# A minibinder against an anti-sigma factor antagonist

A tryptophan on a helix near the C-terminus was the landmark of the binding site on this target, an anti-sigma factor antagonist from Thermomonosporaceae. Prolines, a leucine, a second tryptophan and several acidic residues made up much of the surrounding surface. All structures and changes in binding described here came from computation, and none from experiment.

Target sequence: MDIALEMAVIDCPRYALAIPRGEIDAHTEPAFRRQLFDVIRARPLIIDLTEVSFFDCTALKAVIAAERRCRDRGSALAVTGLRAGAEQVFRLARAGEIVPLCPTIQEAIWCVVPLSDEEIASWS

Starting binder, 91 residues: SPEIMRLFEQALRSGGSDALVNKIVQLLKKKSKDKAKKIIKKMKNKFLKALKDEGDSPFRKRRYKKAMKKLRKALSKYFGDIPDDEFFDIN

Modelled complex:
Amino acid sequence: MDIALEMAVIDCPRYALAIPRGEIDAHTEPAFRRQLFDVIRARPLIIDLTEVSFFDCTALKAVIAAERRCRDRGSALAVTGLRAGAEQVFRLARAGEIVPLCPTIQEAIWCVVPLSDEEIASWS
Amino acid sequence: SPEIMRLFEQALRSGGSDALVNKIVQLLKKKSKDKAKKIIKKMKNKFLKALKDEGDSPFRKRRYKKAMKKLRKALSKYFGDIPDDEFFDIN
């Protein structure tokens, strides 16, 4: 067993939080993509990259594919926990226009989790 | 219209999701020109208030501005001469 990638999933009532740990590259990306796709529901998905030590263009393609799958199911995807390496990959690919890059989990929730009826009423 | 204003608030947070922007435009197209103008003015005022209320969050402010930029573009496409004024200028 030499998989350099693990992923915890926290399934909350209004969103799912995926927390990969380790390296996401051409070797581990197929497992990463599969695991993301397995957790995508009609609820929004937040990916926290804080524990990811290596993130390249292959990893980015998996995230973009997951975003498309969320959108196809009527939900949304946001990313948080960017470290310098992953941030540079997102920036160079201009992927922040496709996938919201949020400074915290709280801002990711704010971005992609639909307002409850109570929250909408307070805005009115 | 309460429905349009609810969708607008969600669109602001989403940074101008294409689905939400398109739905807002379709609902506005069903209104008379005078009613649509009043609703658009209310959206502008709500945007300016929201932008001020989020004074400590550059991230949220950028999302709001992105949403308004997309909405203004979509409205101009369907309503032609939408008031182009400084409340949509976010440079």

That landmark was target W110. The binder's helix 4 lay against it and its neighbors, while helices 1 and 3 met the target's tail around L115 and W123. In each round, a script made substitutions in the baseline, the best design up to that point.

## The tail at L115 and W123

Round 1 made E9M in binder helix 1, where the glutamate had rested against target L115 and W123. The substitution was predicted to boost binding and entered the baseline. Methionine kept the same partners, and probably suited these nonpolar side chains better than a charged carboxylate had.

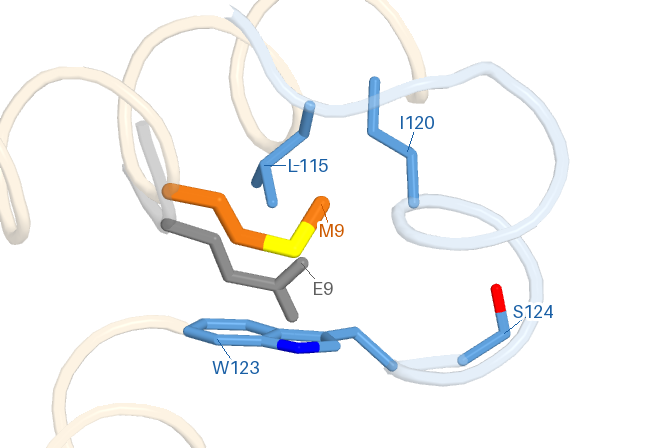
E9M beside target L115, I120 and W123, with the old side chain gray, the new one orange and target residues blue. These views use one predicted model apiece and draw its polar contacts as dashes; the text goes by what most predictions agree on, which may be fewer bonds.

## The tail and the patch beside W110

Round 2 paired M9L, at that same spot, with F59L in binder helix 4, where the phenylalanine had covered target C102, P103, E107, W110 and C111. Computed binding went down sharply, and the baseline stood. The variant could not be placed reliably on the target. Leucine may have been too small to replace the ring, but either substitution could have been responsible.

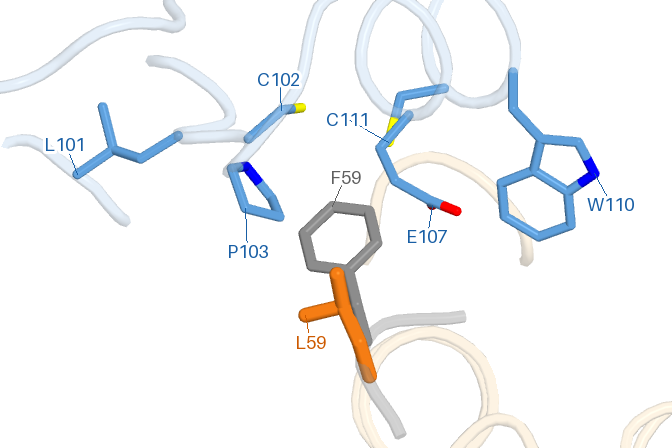
F59L among target C102, P103, E107, W110 and C111.

Round 3 combined F59Y with E54A, which removed a helix 3 glutamate that had only grazed target W110. The pair was expected to hurt badly and was dropped. No dependable bound structure emerged, so the cost of adding a hydroxyl to the ring could not be separated from that of losing the glutamate.

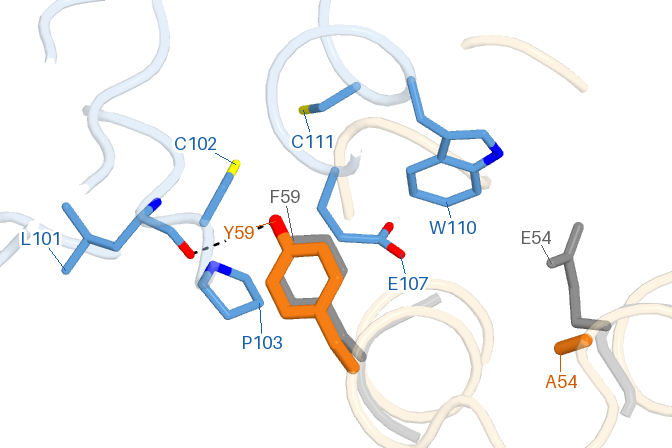
F59Y and E54A, with target P103, E107, W110 and C111.

Round 4 made M9I, D53E and R72G. Binder M9 had lain against target L115 and W123, while D53 in helix 3 and R72 in helix 4 had no lasting contact. The variant was predicted to bind more tightly, and all three were carried forward. Isoleucine kept methionine's partners, E53 and G72 stayed clear of the target, and binder R6 gained a salt bridge to target D117. The stiffer, branched isoleucine may have settled helix 1, though the gain belonged to the set.

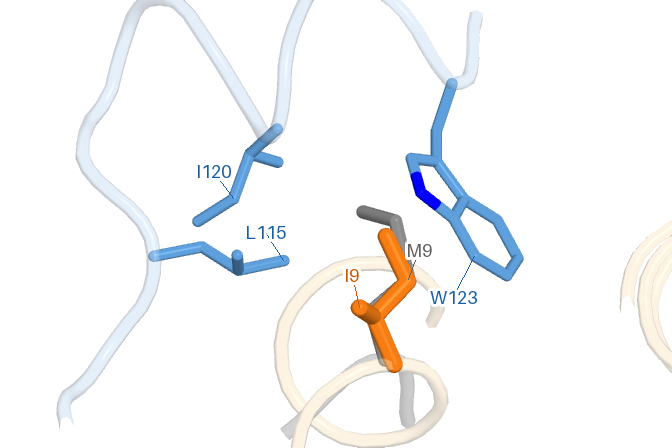
M9I against target L115, I120 and W123.

## Helices 3 and 4 at the two tryptophans

Round 5 introduced K46R and R60F. In helix 3, binder K46 had leaned on target W123 and hydrogen-bonded to its backbone. In helix 4, R60 had lain along target E107 and W110, forming a salt bridge with E107. Predicted binding was far worse, and neither was kept. The model found no convincing complex. Phenylalanine could not have supplied the salt bridge, although the bulkier charged group at 46 might also have interfered.

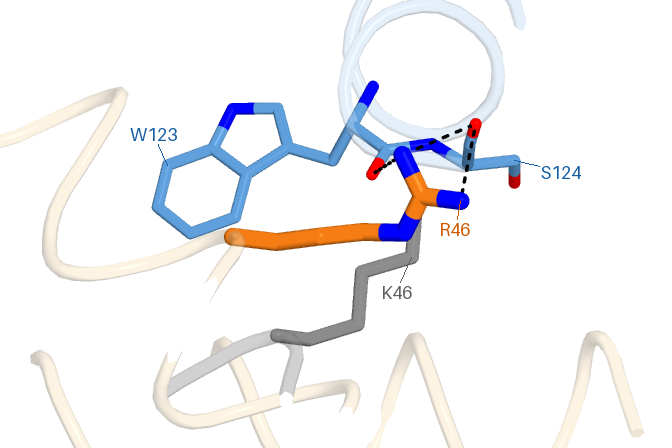
K46R near target W123 and S124.

Round 6 made A50L, where the binder's helix 3 had brushed target W123, along with F59L and R60M at the patch around target E107 and W110. Together they were predicted to diminish binding greatly, leaving the baseline unchanged. The binding arrangement became uncertain. Giving up both an aromatic ring and a positive charge plausibly outweighed the extra hydrophobic bulk at 50, which might itself have crowded W123.

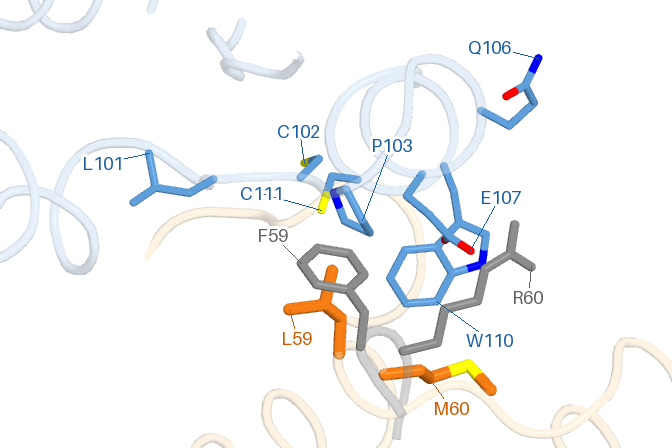
F59L and R60M, with the variant laid onto the earlier design's pose, near target P103, E107, W110 and C111.

## Helix 1, its loop and the acidic residues

Round 7 tried S17L in the binder loop after helix 1, where serine had made no persistent contact. The variant was predicted to bind more weakly and was set aside. Leucine found no partner either, and the bridge from binder R6 to target D117 disappeared. The loop may have shifted the helix, but the contacts did not show how.

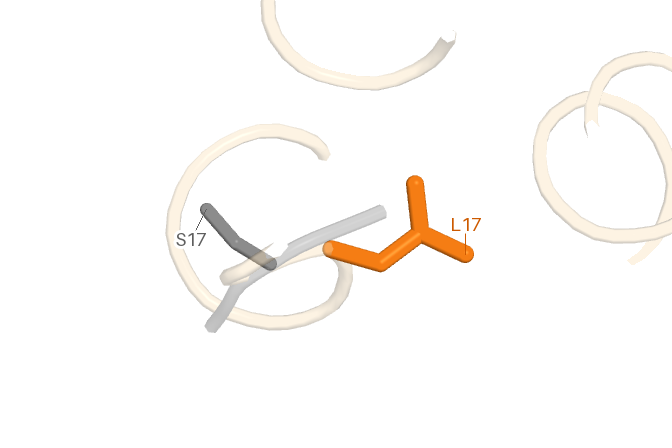
S17L, with no target residue close enough to be drawn.

Round 8 brought together R6L, R60Q and K66Q. Binder R6 had paired with target D117 and rested on I120, R60 had paired with E107, and K66 in helix 4 had just reached E97. Computed binding fell steeply, so the set was discarded. There was no trustworthy structure to inspect, but removing positive charges opposite acidic residues was a likely cause.

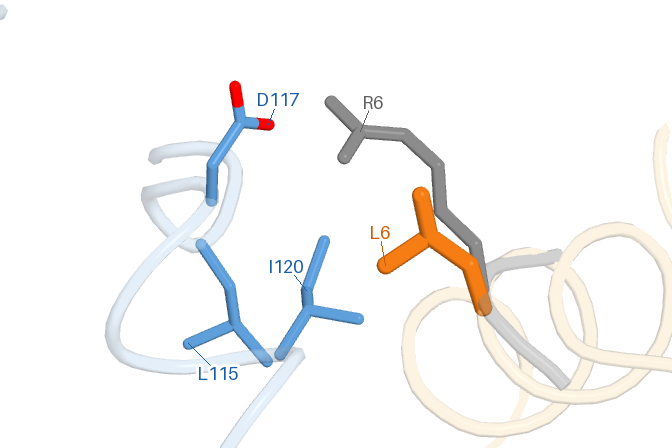
R6L, with the variant laid onto the earlier design's pose, beside target L115, D117 and I120.

Round 9 changed the same salt-bridging arginines through R6Q and R60D, and added S14R where helix 1 had skimmed target C111. This combination was expected to hurt severely and was not retained. Its position on the target was unresolved. Aspartate at 60 could have repelled target E107, and the new arginine evidently did not make up for the losses.

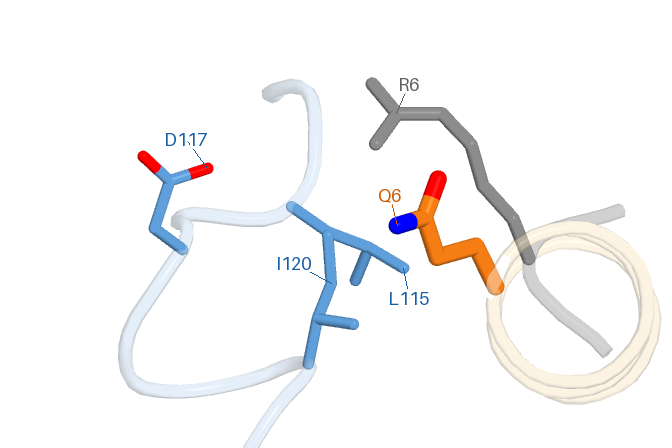
R6Q near target L115, D117 and I120.

## The surface around P103 and C111

Round 10 joined Q10M, at a binder glutamine lightly touching target P114 and L115, to F59V, at the ring spanning target P103 and its neighbors. The design was predicted to bind much more weakly and was passed over. No reliable complex was modelled. Valine probably covered too little of this broad patch, though Q10M was not tested separately.

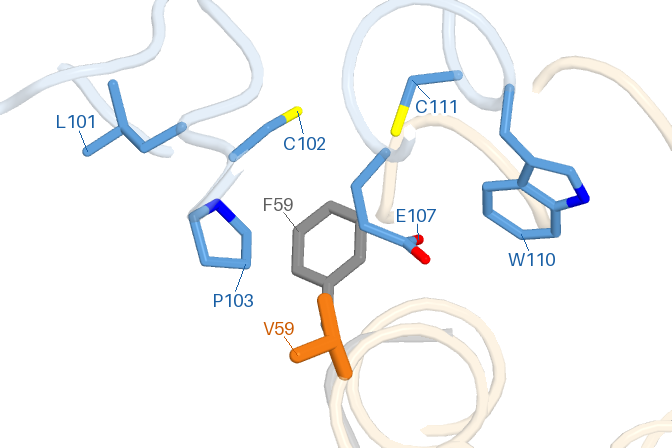
F59V facing target C102, P103, E107, W110 and C111.

Round 11 made I9H, E54R and F59E. Binder I9 had contacted target L115 and W123, E54 had sat at the edge of W110, and F59 had occupied the patch beside it. Predicted binding dropped a long way, and the baseline held. The variant lacked a well-defined placement. Two hydrophobic contacts had become polar, with a new negative charge near target E107, and either could have contributed.

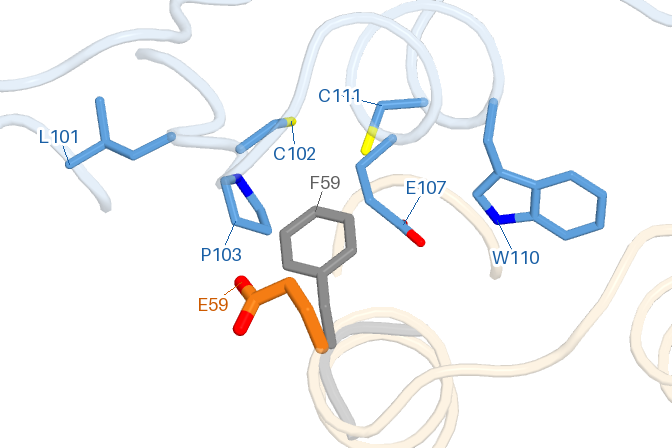
F59E beside target P103, E107, W110 and C111.

Round 12 tested F59Y alone, on the ring that lay over target C102, P103, E107, W110 and C111. It was predicted to bind worse, so phenylalanine stayed. Tyrosine preserved all those contacts, but binder R6 lost its bridge to target D117. The hydroxyl may have fitted poorly and nudged the whole binder. The decline was milder than in round 3, which had included E54A and used an earlier baseline.

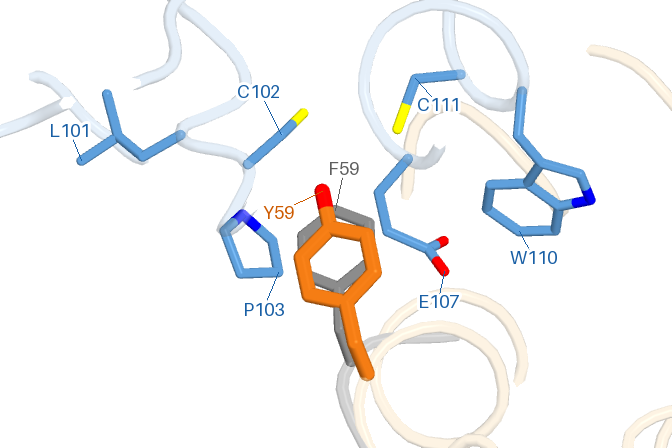
F59Y over target C102, P103, E107, W110 and C111.

## The rim at P100, W110 and C111

Round 13 made R63Q in binder helix 4, where arginine had stretched across target P100, W110 and C111. The substitution was expected to help and joined the baseline. Glutamine touched only W110. Binder E54 gained a hydrogen bond to W110, while K46 stopped leaning on target W123. The arginine had formed no salt bridge, so a shorter, neutral side chain may have sat more comfortably on this largely nonpolar surface.

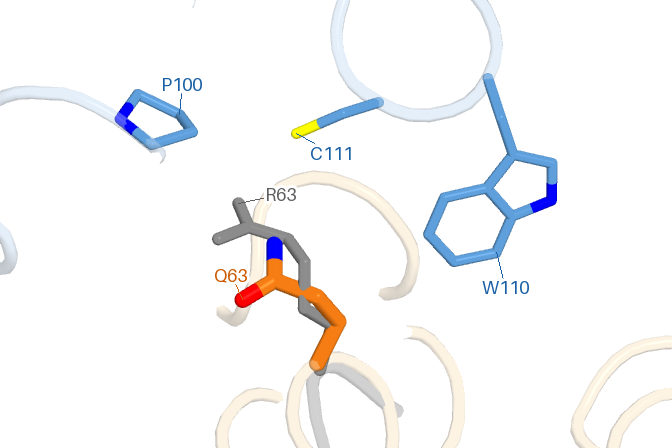
R63Q beside target P100, W110 and C111.

Round 14 tried S14T, at the binder serine that had glanced off target C111. Computed binding went down, and serine was kept. Threonine made no more of C111. Binder K46 regained its side-chain contact with target W123, but M5 lost its own, and E54 lost its hydrogen bond to target W110. Branching close to the backbone may have disturbed helix 1 without adding useful reach.

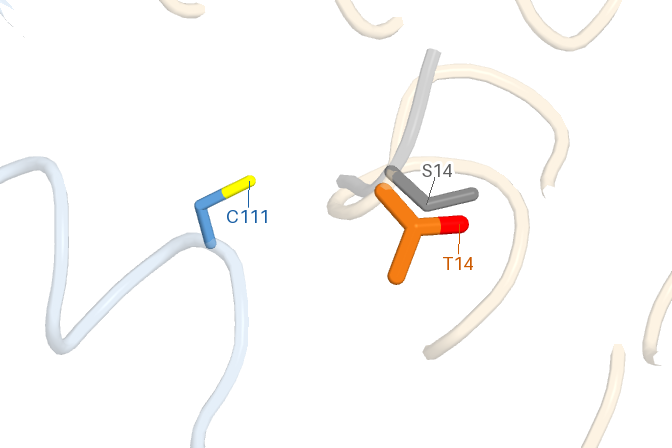
S14T near target C111.

Round 15 repeated S14T with K46N and K70R. Binder K46 had hydrogen-bonded to the backbone of target W123, and K70 in helix 4 had no stable partner. The set was predicted to diminish binding and was left behind. N46 touched W123 without the hydrogen bond, R70 grazed target E97, and binder I9 reached target I120. The M5 and E54 contacts vanished as in round 14, suggesting that S14T again played a part.

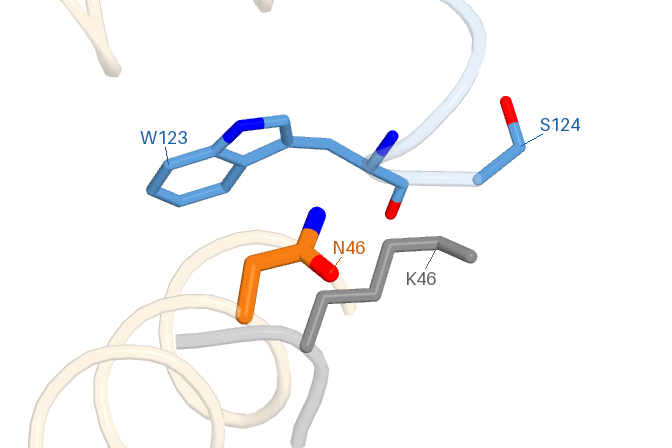
K46N next to target W123 and S124.

Round 16 combined S14H, at the edge of target C111, with Y64L in binder helix 4, where tyrosine had rested on target W110. The variant was predicted to bind better and became the baseline. H14 reached target P100, while L64 made no sustained contact. Elsewhere in the binder, F47 met target W110, Q63 met C111, and K46 again leaned on W123. Histidine offered reach that threonine lacked, and removing tyrosine may have made room for F47, but neither substitution was isolated.

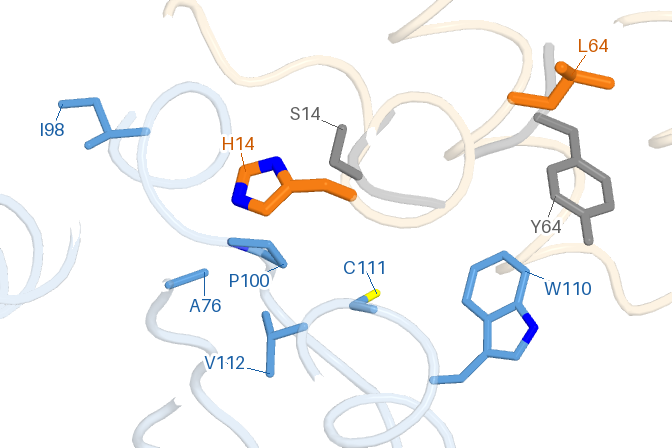
S14H and Y64L, with target I98, P100, W110 and C111.

## The whole interface

The round 16 design was the best overall, carrying E9I, S14H, D53E, R63Q, Y64L and R72G relative to the start. It was predicted to bind far more tightly than the starting binder, with a confidently modelled interface.

Final sequence: SPEIMRLFIQALRHGGSDALVNKIVQLLKKKSKDKAKKIIKKMKNKFLKALKEEGDSPFRKRQLKKAMKKLGKALSKYFGDIPDDEFFDIN

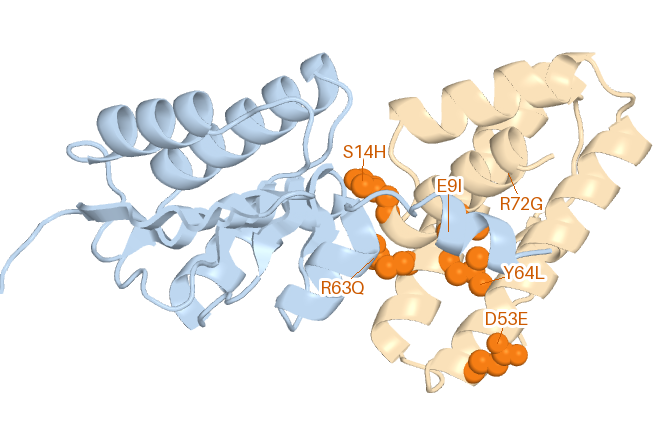
The whole final complex, with the target pale blue, the binder pale orange and side chains that differ from the start as orange spheres.

The predictions favored a binder that enclosed both target tryptophans. Binder R13, F47, L51, R60 and Q63 surrounded W110, while M5, I9, K46, F47 and A50 gathered around W123. Position 9 suited a hydrophobic side chain such as methionine or isoleucine, and position 59 suited phenylalanine over target C102, P103, E107 and C111. Neutral glutamine was preferred to arginine at 63, and histidine at 14 was favored in combination with leucine at 64.

Positive side chains completed the modelled interface. Binder R6 paired with target D117 and R60 with E107, while K46 hydrogen-bonded to the backbone of target W123 and S124, and K70 to that of E97. Every variant that replaced R6, K46 or R60 was predicted to bind worse, although each carried other substitutions too. The predictions also argued against threonine at 14, leucine at 17, and every replacement tried for F59, even tyrosine.